The target is translation machinery-associated protein 22 from Cryptococcus neoformans var. neoformans serotype D: MASAVSGPSTKQVHPFYCAVCSLPTEYCEFGPSVSKCKAWLEEQDKDEYERVWGEGALASRIGTLSLDKQEKLEADAAKLEKKAAKKAEAEAKKKEQTKIIIKRSERTKRKHQTHIQNLELFGVDLKKAAKQFAGKFATGSSVSKTPQGEEEIVIQGDVGDEIVEMIRQQVGALKGVPADQITRVEVKKKKEAEEPAA

The starting design is an 86-residue minibinder: PDRESRRRARRALRRGDLNRVMIIFVPLVLYYRNRGKSLEEVIRRAERLYRFIHNYLRRNARSEEDEENIRLFRRFYRRVVLHIRQ

Predicted starting complex, target first:
Amino acid sequence: MASAVSGPSTKQVHPFYCAVCSLPTEYCEFGPSVSKCKAWLEEQDKDEYERVWGEGALASRIGTLSLDKQEKLEADAAKLEKKAAKKAEAEAKKKEQTKIIIKRSERTKRKHQTHIQNLELFGVDLKKAAKQFAGKFATGSSVSKTPQGEEEIVIQGDVGDEIVEMIRQQVGALKGVPADQITRVEVKKKKEAEEPAA
Amino acid sequence: PDRESRRRARRALRRGDLNRVMIIFVPLVLYYRNRGKSLEEVIRRAERLYRFIHNYLRRNARSEEDEENIRLFRRFYRRVVLHIRQ
């Protein structure tokens, strides 16, 4: 009886799942939080950590790279991660100290514009927010750049009070914006430009 | 389960959530594997879902980050196929 089952069924597999990324640990490298996945697995099961992240497993996954290239790749990844963390920390500190500036300005014909600055520092998608404002107020609303090169939303009309209320209500694109960090500013034209008597 | 997986994958792709796409992909492959399907059958079904996802990513690619995601997902898929063969 020399009959082996040709074309046998695949073996059943019961993978060890990572609590961080929800993938089997063998696939954590493709996820967004590789460093967290590695740390979690090392703490949870050192034998599984060695199987997935051990020197032999890493070499097998990335092919036959020299040790010098592997070392450089890991160093570059660590450097990039550290730089990103430092940048994120700096942005968070700036965000806590920064106020949302709602400016009211008067164009040349007694028409008002409302300018909103610093919303992007709080994670707001400026295009979505501008579209939300345009729909809400039935007026022109667009993303523009200040002379300093920073982006702002410019809304036709005097809608500052309504924007503050929308922020307090956490409406749509404004979710996550701190209502207690709002500063209202009125931009006035130069007095000399308004005087008719030269 | 193929149709349901495609529907869930499309929803995740519209959100740009490639991790969720992979989370959907792996259980589908394991489903067929754990039901004793042949190696070829498991690979054929995995390839169908891969092509669906790859075509979506390619059609909607706008940036270098999108191109990196396509390359990432291809590497992920090749890893899945290696594991099926083991």

Every structure and binding effect described here is computed, and none is measured.

The site centres on a target loop and the helix that follows it. From the binder's second helix, Met22, Ile23, Val26 and Leu30 cover a largely nonpolar surface that includes target Val13, Pro15, Leu23, Pro24, Tyr27 and Phe30. The binder's fourth helix also meets target Tyr27 and Phe30, along with the acidic Glu26 and Glu29. Each mutant is made from, and compared with, the best design so far, called the template.

## Mutant 1: position 26

Q: How does changing Val26 to Trp affect recognition of the target?

A: Predicted recognition probably suffers, and the template stays. Binder Val26 rests against target Pro24 and Tyr27, whereas the mutant cannot be placed reliably on the target. The large indole ring may not fit where a small branched side chain does.

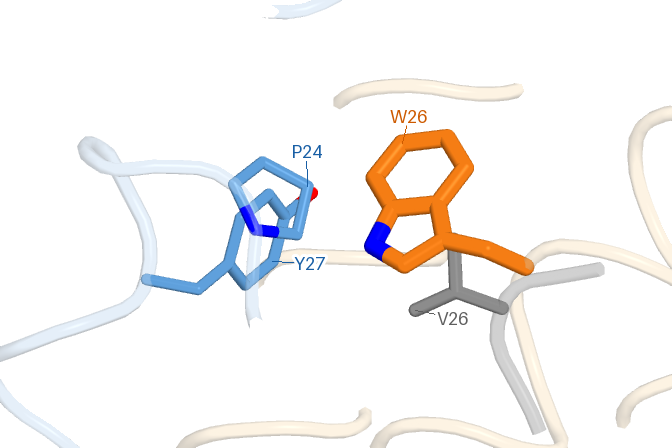
Val26 to Trp, with the old side chain in gray, the new one in orange, and target Pro24 and Tyr27 in blue. Only one of the repeated predictions is pictured each time, with dashes for its possible hydrogen bonds; the text goes by what most predictions agree on, which may be fewer bonds.

## Mutant 2: position 22

Q: Does Met22 to Phe represent an improvement in binding?

A: No, it is a predicted regression, so Met22 stays. The methionine lies against target Leu23 and Phe30, and with phenylalanine no dependable arrangement emerges. Both are nonpolar, which suggests that methionine's flexible shape matters here.

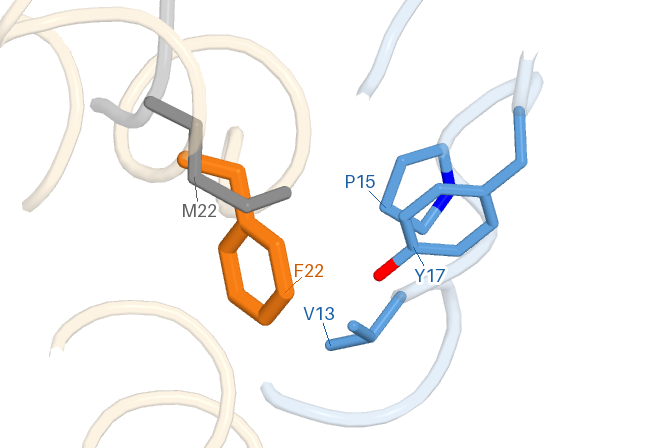
Met22 to Phe, with target Val13, Pro15 and Tyr17.

## Mutant 3: position 79

Q: Is the Arg79 to Tyr mutant going to bind the target worse?

A: Yes, it is expected to bind worse and is set aside. Binder Arg79, on the fourth helix, leans on target Tyr27 and Phe30 and forms a salt bridge with Glu29. The mutant's placement is uncertain. Tyrosine could in principle meet the rings, but it has no positive charge to offer the glutamate.

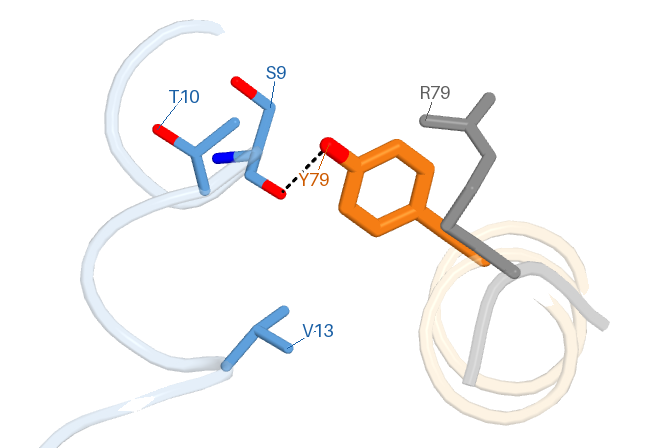
Arg79 to Tyr, with target Ser9, Thr10 and Val13.

## Mutant 4: position 36

Q: Does Gly36 to Tyr weaken binding?

A: Yes, in the prediction it probably does, and glycine stays. Gly36 sits in a binder loop and only grazes target Ser9 and Thr10, while the mutant has no trustworthy position on the target. These contacts explain little, though the loop may need a backbone shape that glycine adopts easily.

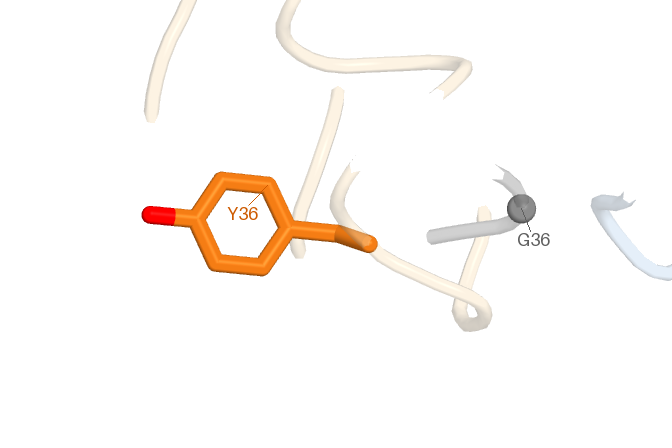
Gly36 to Tyr, with no target residue close enough to draw.

## Mutant 5: position 30

Q: Good or bad for binding: Leu30 to Gln?

A: Probably bad, as modelled, so the template is unchanged. Binder Leu30 covers target Val13 and Pro15, and with glutamine the complex is poorly defined. A flexible chain ending in an amide may be a poor partner for this nonpolar patch.

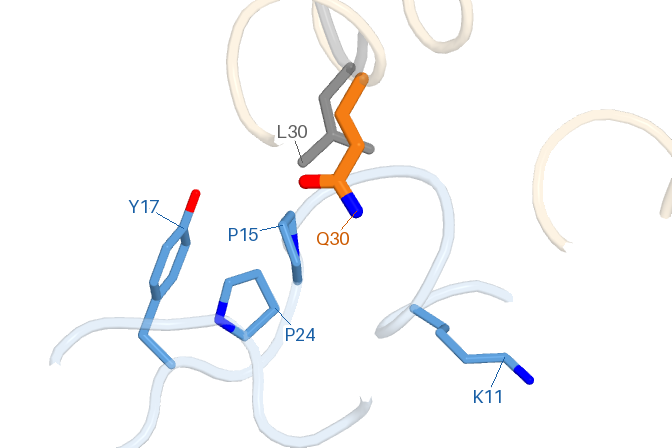
Leu30 to Gln, with target Lys11, Pro15, Tyr17 and Pro24.

## Mutant 6: position 39

Q: What does Leu39 to Ala do to recognition of the target?

A: Predicted recognition looks essentially the same, and Leu39 stays. This leucine, on the binder's third helix, only brushes target Pro8 and Thr10. In the mutant, the backbones of binder Ala39 and Lys37 hydrogen-bond to target Ser9, and binder Arg33 gains contacts with Pro8 and Ser9. The additions bring no evident advantage.

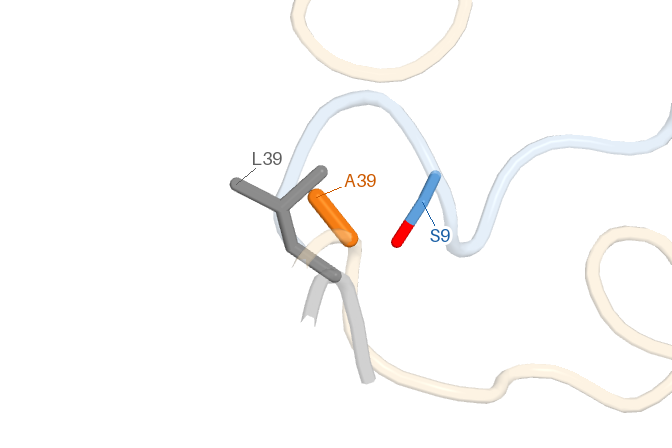
Leu39 to Ala, with target Ser9.

## Mutant 7: position 30

Q: Does Leu30 to His represent an improvement in binding?

A: Yes, a predicted improvement, and this mutant becomes the template. Binder His30 touches target Val13 and Pro15 just as leucine does, so the contacts do not explain the gain. Its compact ring may sit there more comfortably than either leucine or glutamine.

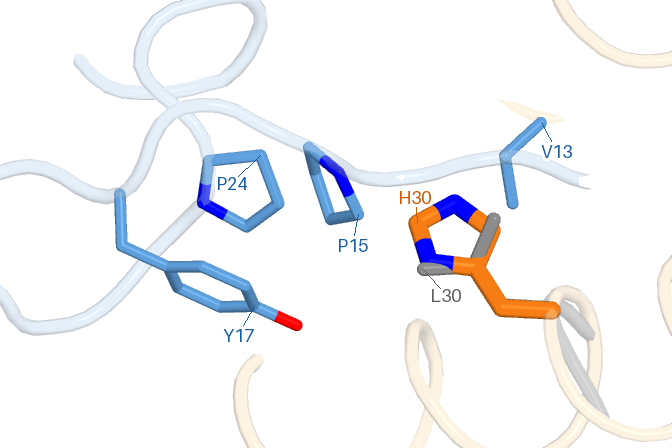
Leu30 to His, with target Val13, Pro15, Tyr17 and Pro24.

## Mutant 8: position 54

Q: Is the His54 to Tyr mutant going to bind worse?

A: No, it is expected to bind about equally, and the template stays. Binder His54, on the third helix, meets target Ala84, whereas Tyr54 meets Ala78 as the binder shifts. Binder Tyr50 and Leu39 gain contact with target Glu74 and Ser9, respectively, but hydrogen bonds to target Thr10 and Glu26 disappear. The gains and losses may cancel.

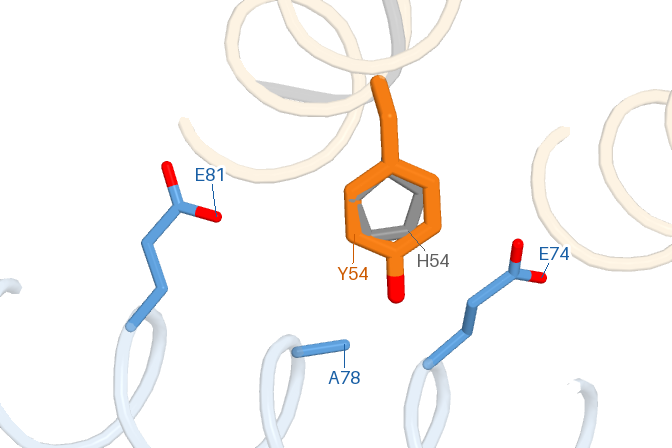
His54 to Tyr, with target Glu74, Ala78 and Glu81.

## Mutant 9: position 58

Q: Does Arg58 to Val weaken binding?

A: No, modelled binding looks unaffected, and the template keeps Arg58. This third-helix arginine forms a salt bridge with target Glu81 and touches Ala88, while valine makes no lasting contact. The binder shifts, however, and its Glu64 pairs with target Lys79, which may make up for the lost bridge.

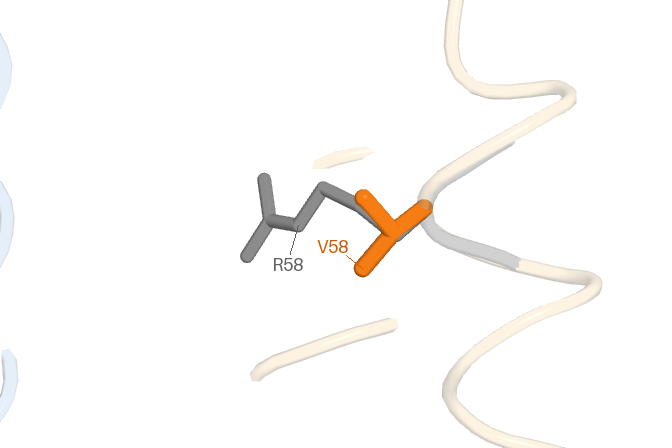
Arg58 to Val, with no target residue close enough to draw.

## Mutant 10: positions 38, 54 and 78

Q: Good or bad for binding: Ser38 to His, His54 to Tyr and Arg78 to Met together?

A: Good, by prediction, and all three enter the template. Binder Arg78 only skims target Ala77, whereas Met78 settles against Leu73 and Glu74. Binder position 54 trades target Ala84 for Glu81, which also gains a hydrogen bond from binder Tyr50. In the binder loop, His38 lacks even serine's faint contact with target Ser9 and Thr10, and hydrogen bonds to target Thr10 and Glu26 are lost elsewhere.

Closer packing along the target helix bearing Leu73 and Glu81 is a plausible cause, since methionine suits a leucine neighbour. No single change can take the credit, and Tyr54 alone makes little difference.

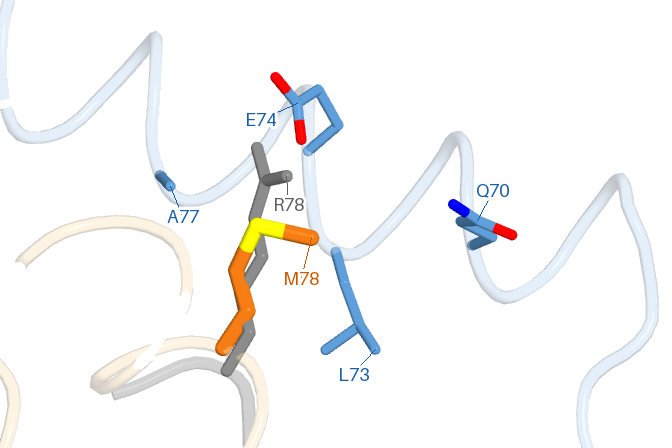
Arg78 to Met, with target Gln70, Leu73, Glu74 and Ala77.

## Mutant 11: positions 39, 51 and 79

Q: How do Leu39 to Tyr, Arg51 to Val and Arg79 to Asp together affect recognition?

A: Predicted recognition suffers greatly, and none is kept. In the template, Leu39 has no stable target contact, Arg51 lies against target Leu80, and Arg79 engages target Tyr27, Phe30 and Glu29. Both arginines also sit near positive target residues, Lys83 and Arg61, yet this mutant without them has no reliable placement. Aspartate at 79 could repel Glu29, although the three effects cannot be separated.

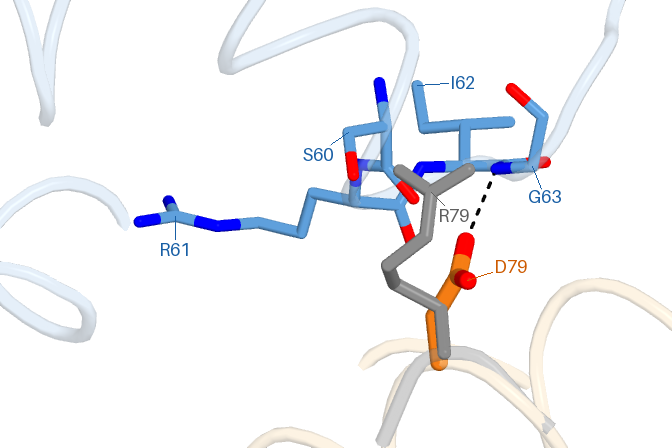
Arg79 to Asp, with target Ser60, Arg61, Ile62 and Gly63.

## Mutant 12: positions 22, 74 and 75

Q: Do Met22 to Val, Arg74 to Ile and Arg75 to Val add up to an improvement?

A: No, they give a large predicted regression and are dropped. In the template, Met22 meets target Leu23 and Phe30, Arg74 forms salt bridges with target Glu74 and Glu81, and Arg75 grazes Phe30. The mutant sits differently, with Val22 on target Leu80, Ile74 on Leu23, Pro24 and Tyr27, and Val75 on Leu73, Glu74 and Ala77. Losing the charge pairs and methionine's reach may remove what orients the binder.

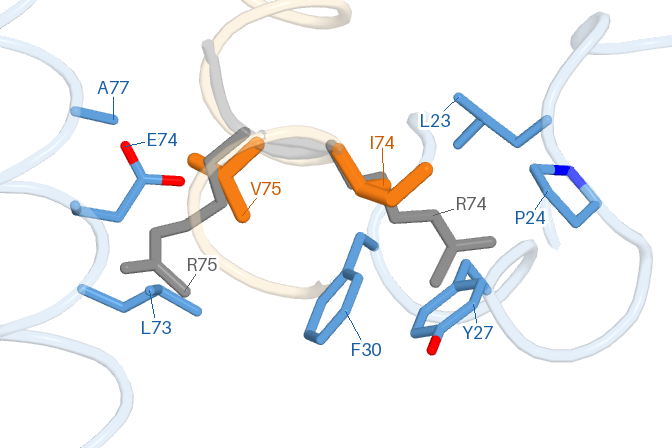
Arg74 to Ile and Arg75 to Val, with target Leu23, Pro24, Tyr27, Phe30, Leu73, Glu74 and Ala77.

## Mutant 13: position 30

Q: Is the His30 to Val mutant going to bind worse?

A: No, it is expected to bind better, and it becomes the template. Binder Val30 keeps the contact with target Pro15 but gives up Val13, while binder Val26 exchanges target Tyr27 for Tyr17. A compact side chain may let the second helix settle more favorably. Across leucine, glutamine, histidine and valine, shape seems a better guide than polarity alone.

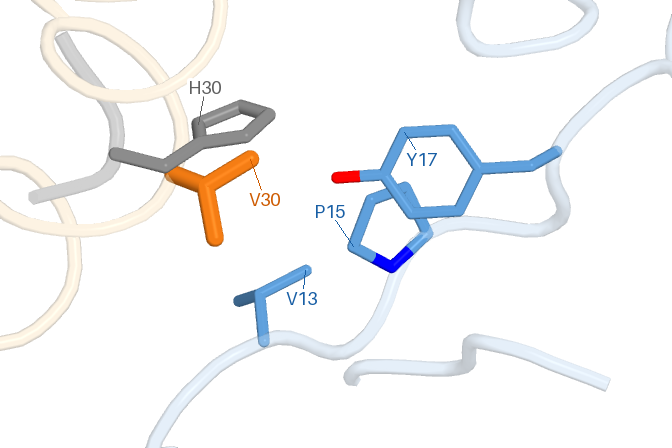
His30 to Val, with target Val13, Pro15 and Tyr17.

## Mutant 14: position 34

Q: Does Asn34 to Tyr weaken binding?

A: No, computed binding looks unaffected, and Asn34 stays. The asparagine hydrogen-bonds to the backbone of target Val13, whereas tyrosine rests against Thr10. Binder Pro1, Glu4 and Pro27 also pick up contacts near the target's N terminus, perhaps offsetting the lost bond.

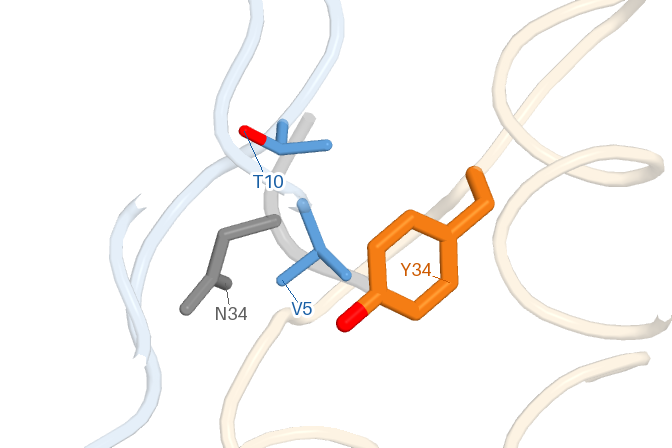
Asn34 to Tyr, with target Val5 and Thr10.

## Mutant 15: position 22

Q: Good or bad for binding: Met22 to Thr?

A: Very bad, by prediction, so the template stays. Binder Met22 spans target Leu23 and Phe30, and the threonine mutant finds no convincing fit. Threonine is short and polar, and probably cannot cover that surface. Together with the phenylalanine result, this points to a need for a long, flexible, nonpolar side chain.

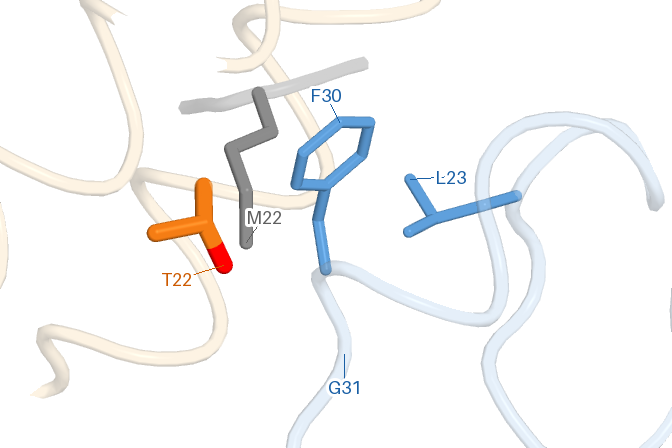
Met22 to Thr, with target Leu23, Phe30 and Gly31.

## Mutant 16: position 34

Q: What effect does Asn34 to Gln have on recognition?

A: Predicted recognition is essentially the same, and the change is not kept. The longer amide loses the hydrogen bond to target Val13 and finds no steady partner. Elsewhere, binder Asn19 and Tyr32 gain contacts, while binder Arg79 loses a hydrogen bond to target Glu26. The bond made by Asn34 again seems dispensable.

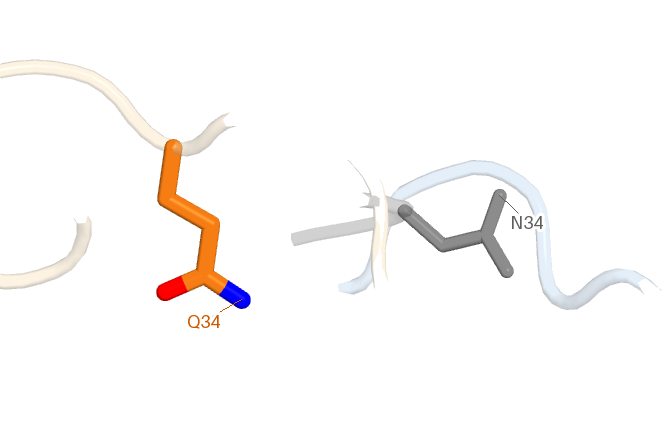
Asn34 to Gln, with no target residue close enough to draw.

## The resulting design

The best design is mutant 13, which differs from the start by Leu30 to Val, Ser38 to His, His54 to Tyr and Arg78 to Met. It is predicted to bind far better than the starting design, with moderate confidence in the modelled interface.

Its sequence is: PDRESRRRARRALRRGDLNRVMIIFVPLVVYYRNRGKHLEEVIRRAERLYRFIYNYLRRNARSEEDEENIRLFRRFYMRVVLHIRQ

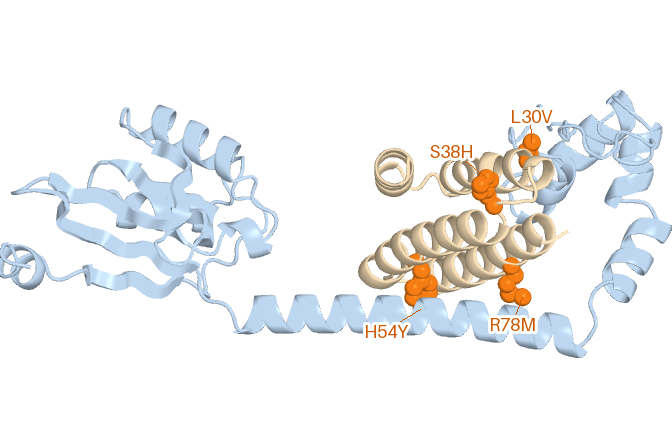
The whole final complex, with the target in pale blue, the binder in pale orange and the side chains that differ from the start as orange spheres.

The predictions favor a binder that covers target Leu23, Tyr27 and Phe30 with well-fitted side chains. The clearest preferences are a flexible, nonpolar methionine at binder position 22 and an arginine at 79, which meets both rings and pairs with target Glu29. Compact valines at binder positions 26 and 30 suit the surface formed by target Pro15, Tyr17 and Pro24.

Along the target helix from Leu73 to Ala84, the favored binder offers nonpolar Met78, aromatic Tyr50 and Tyr54, and positive Arg74 for the glutamates, though the support here comes from combined changes. Binder positions 34, 39 and 58 tolerate the single changes tried.

The predictions argue against an aromatic or short side chain at binder position 22, and against giving up Arg79. With less certainty, they also disfavor tryptophan at 26, glutamine at 30 and tyrosine in place of the loop's Gly36.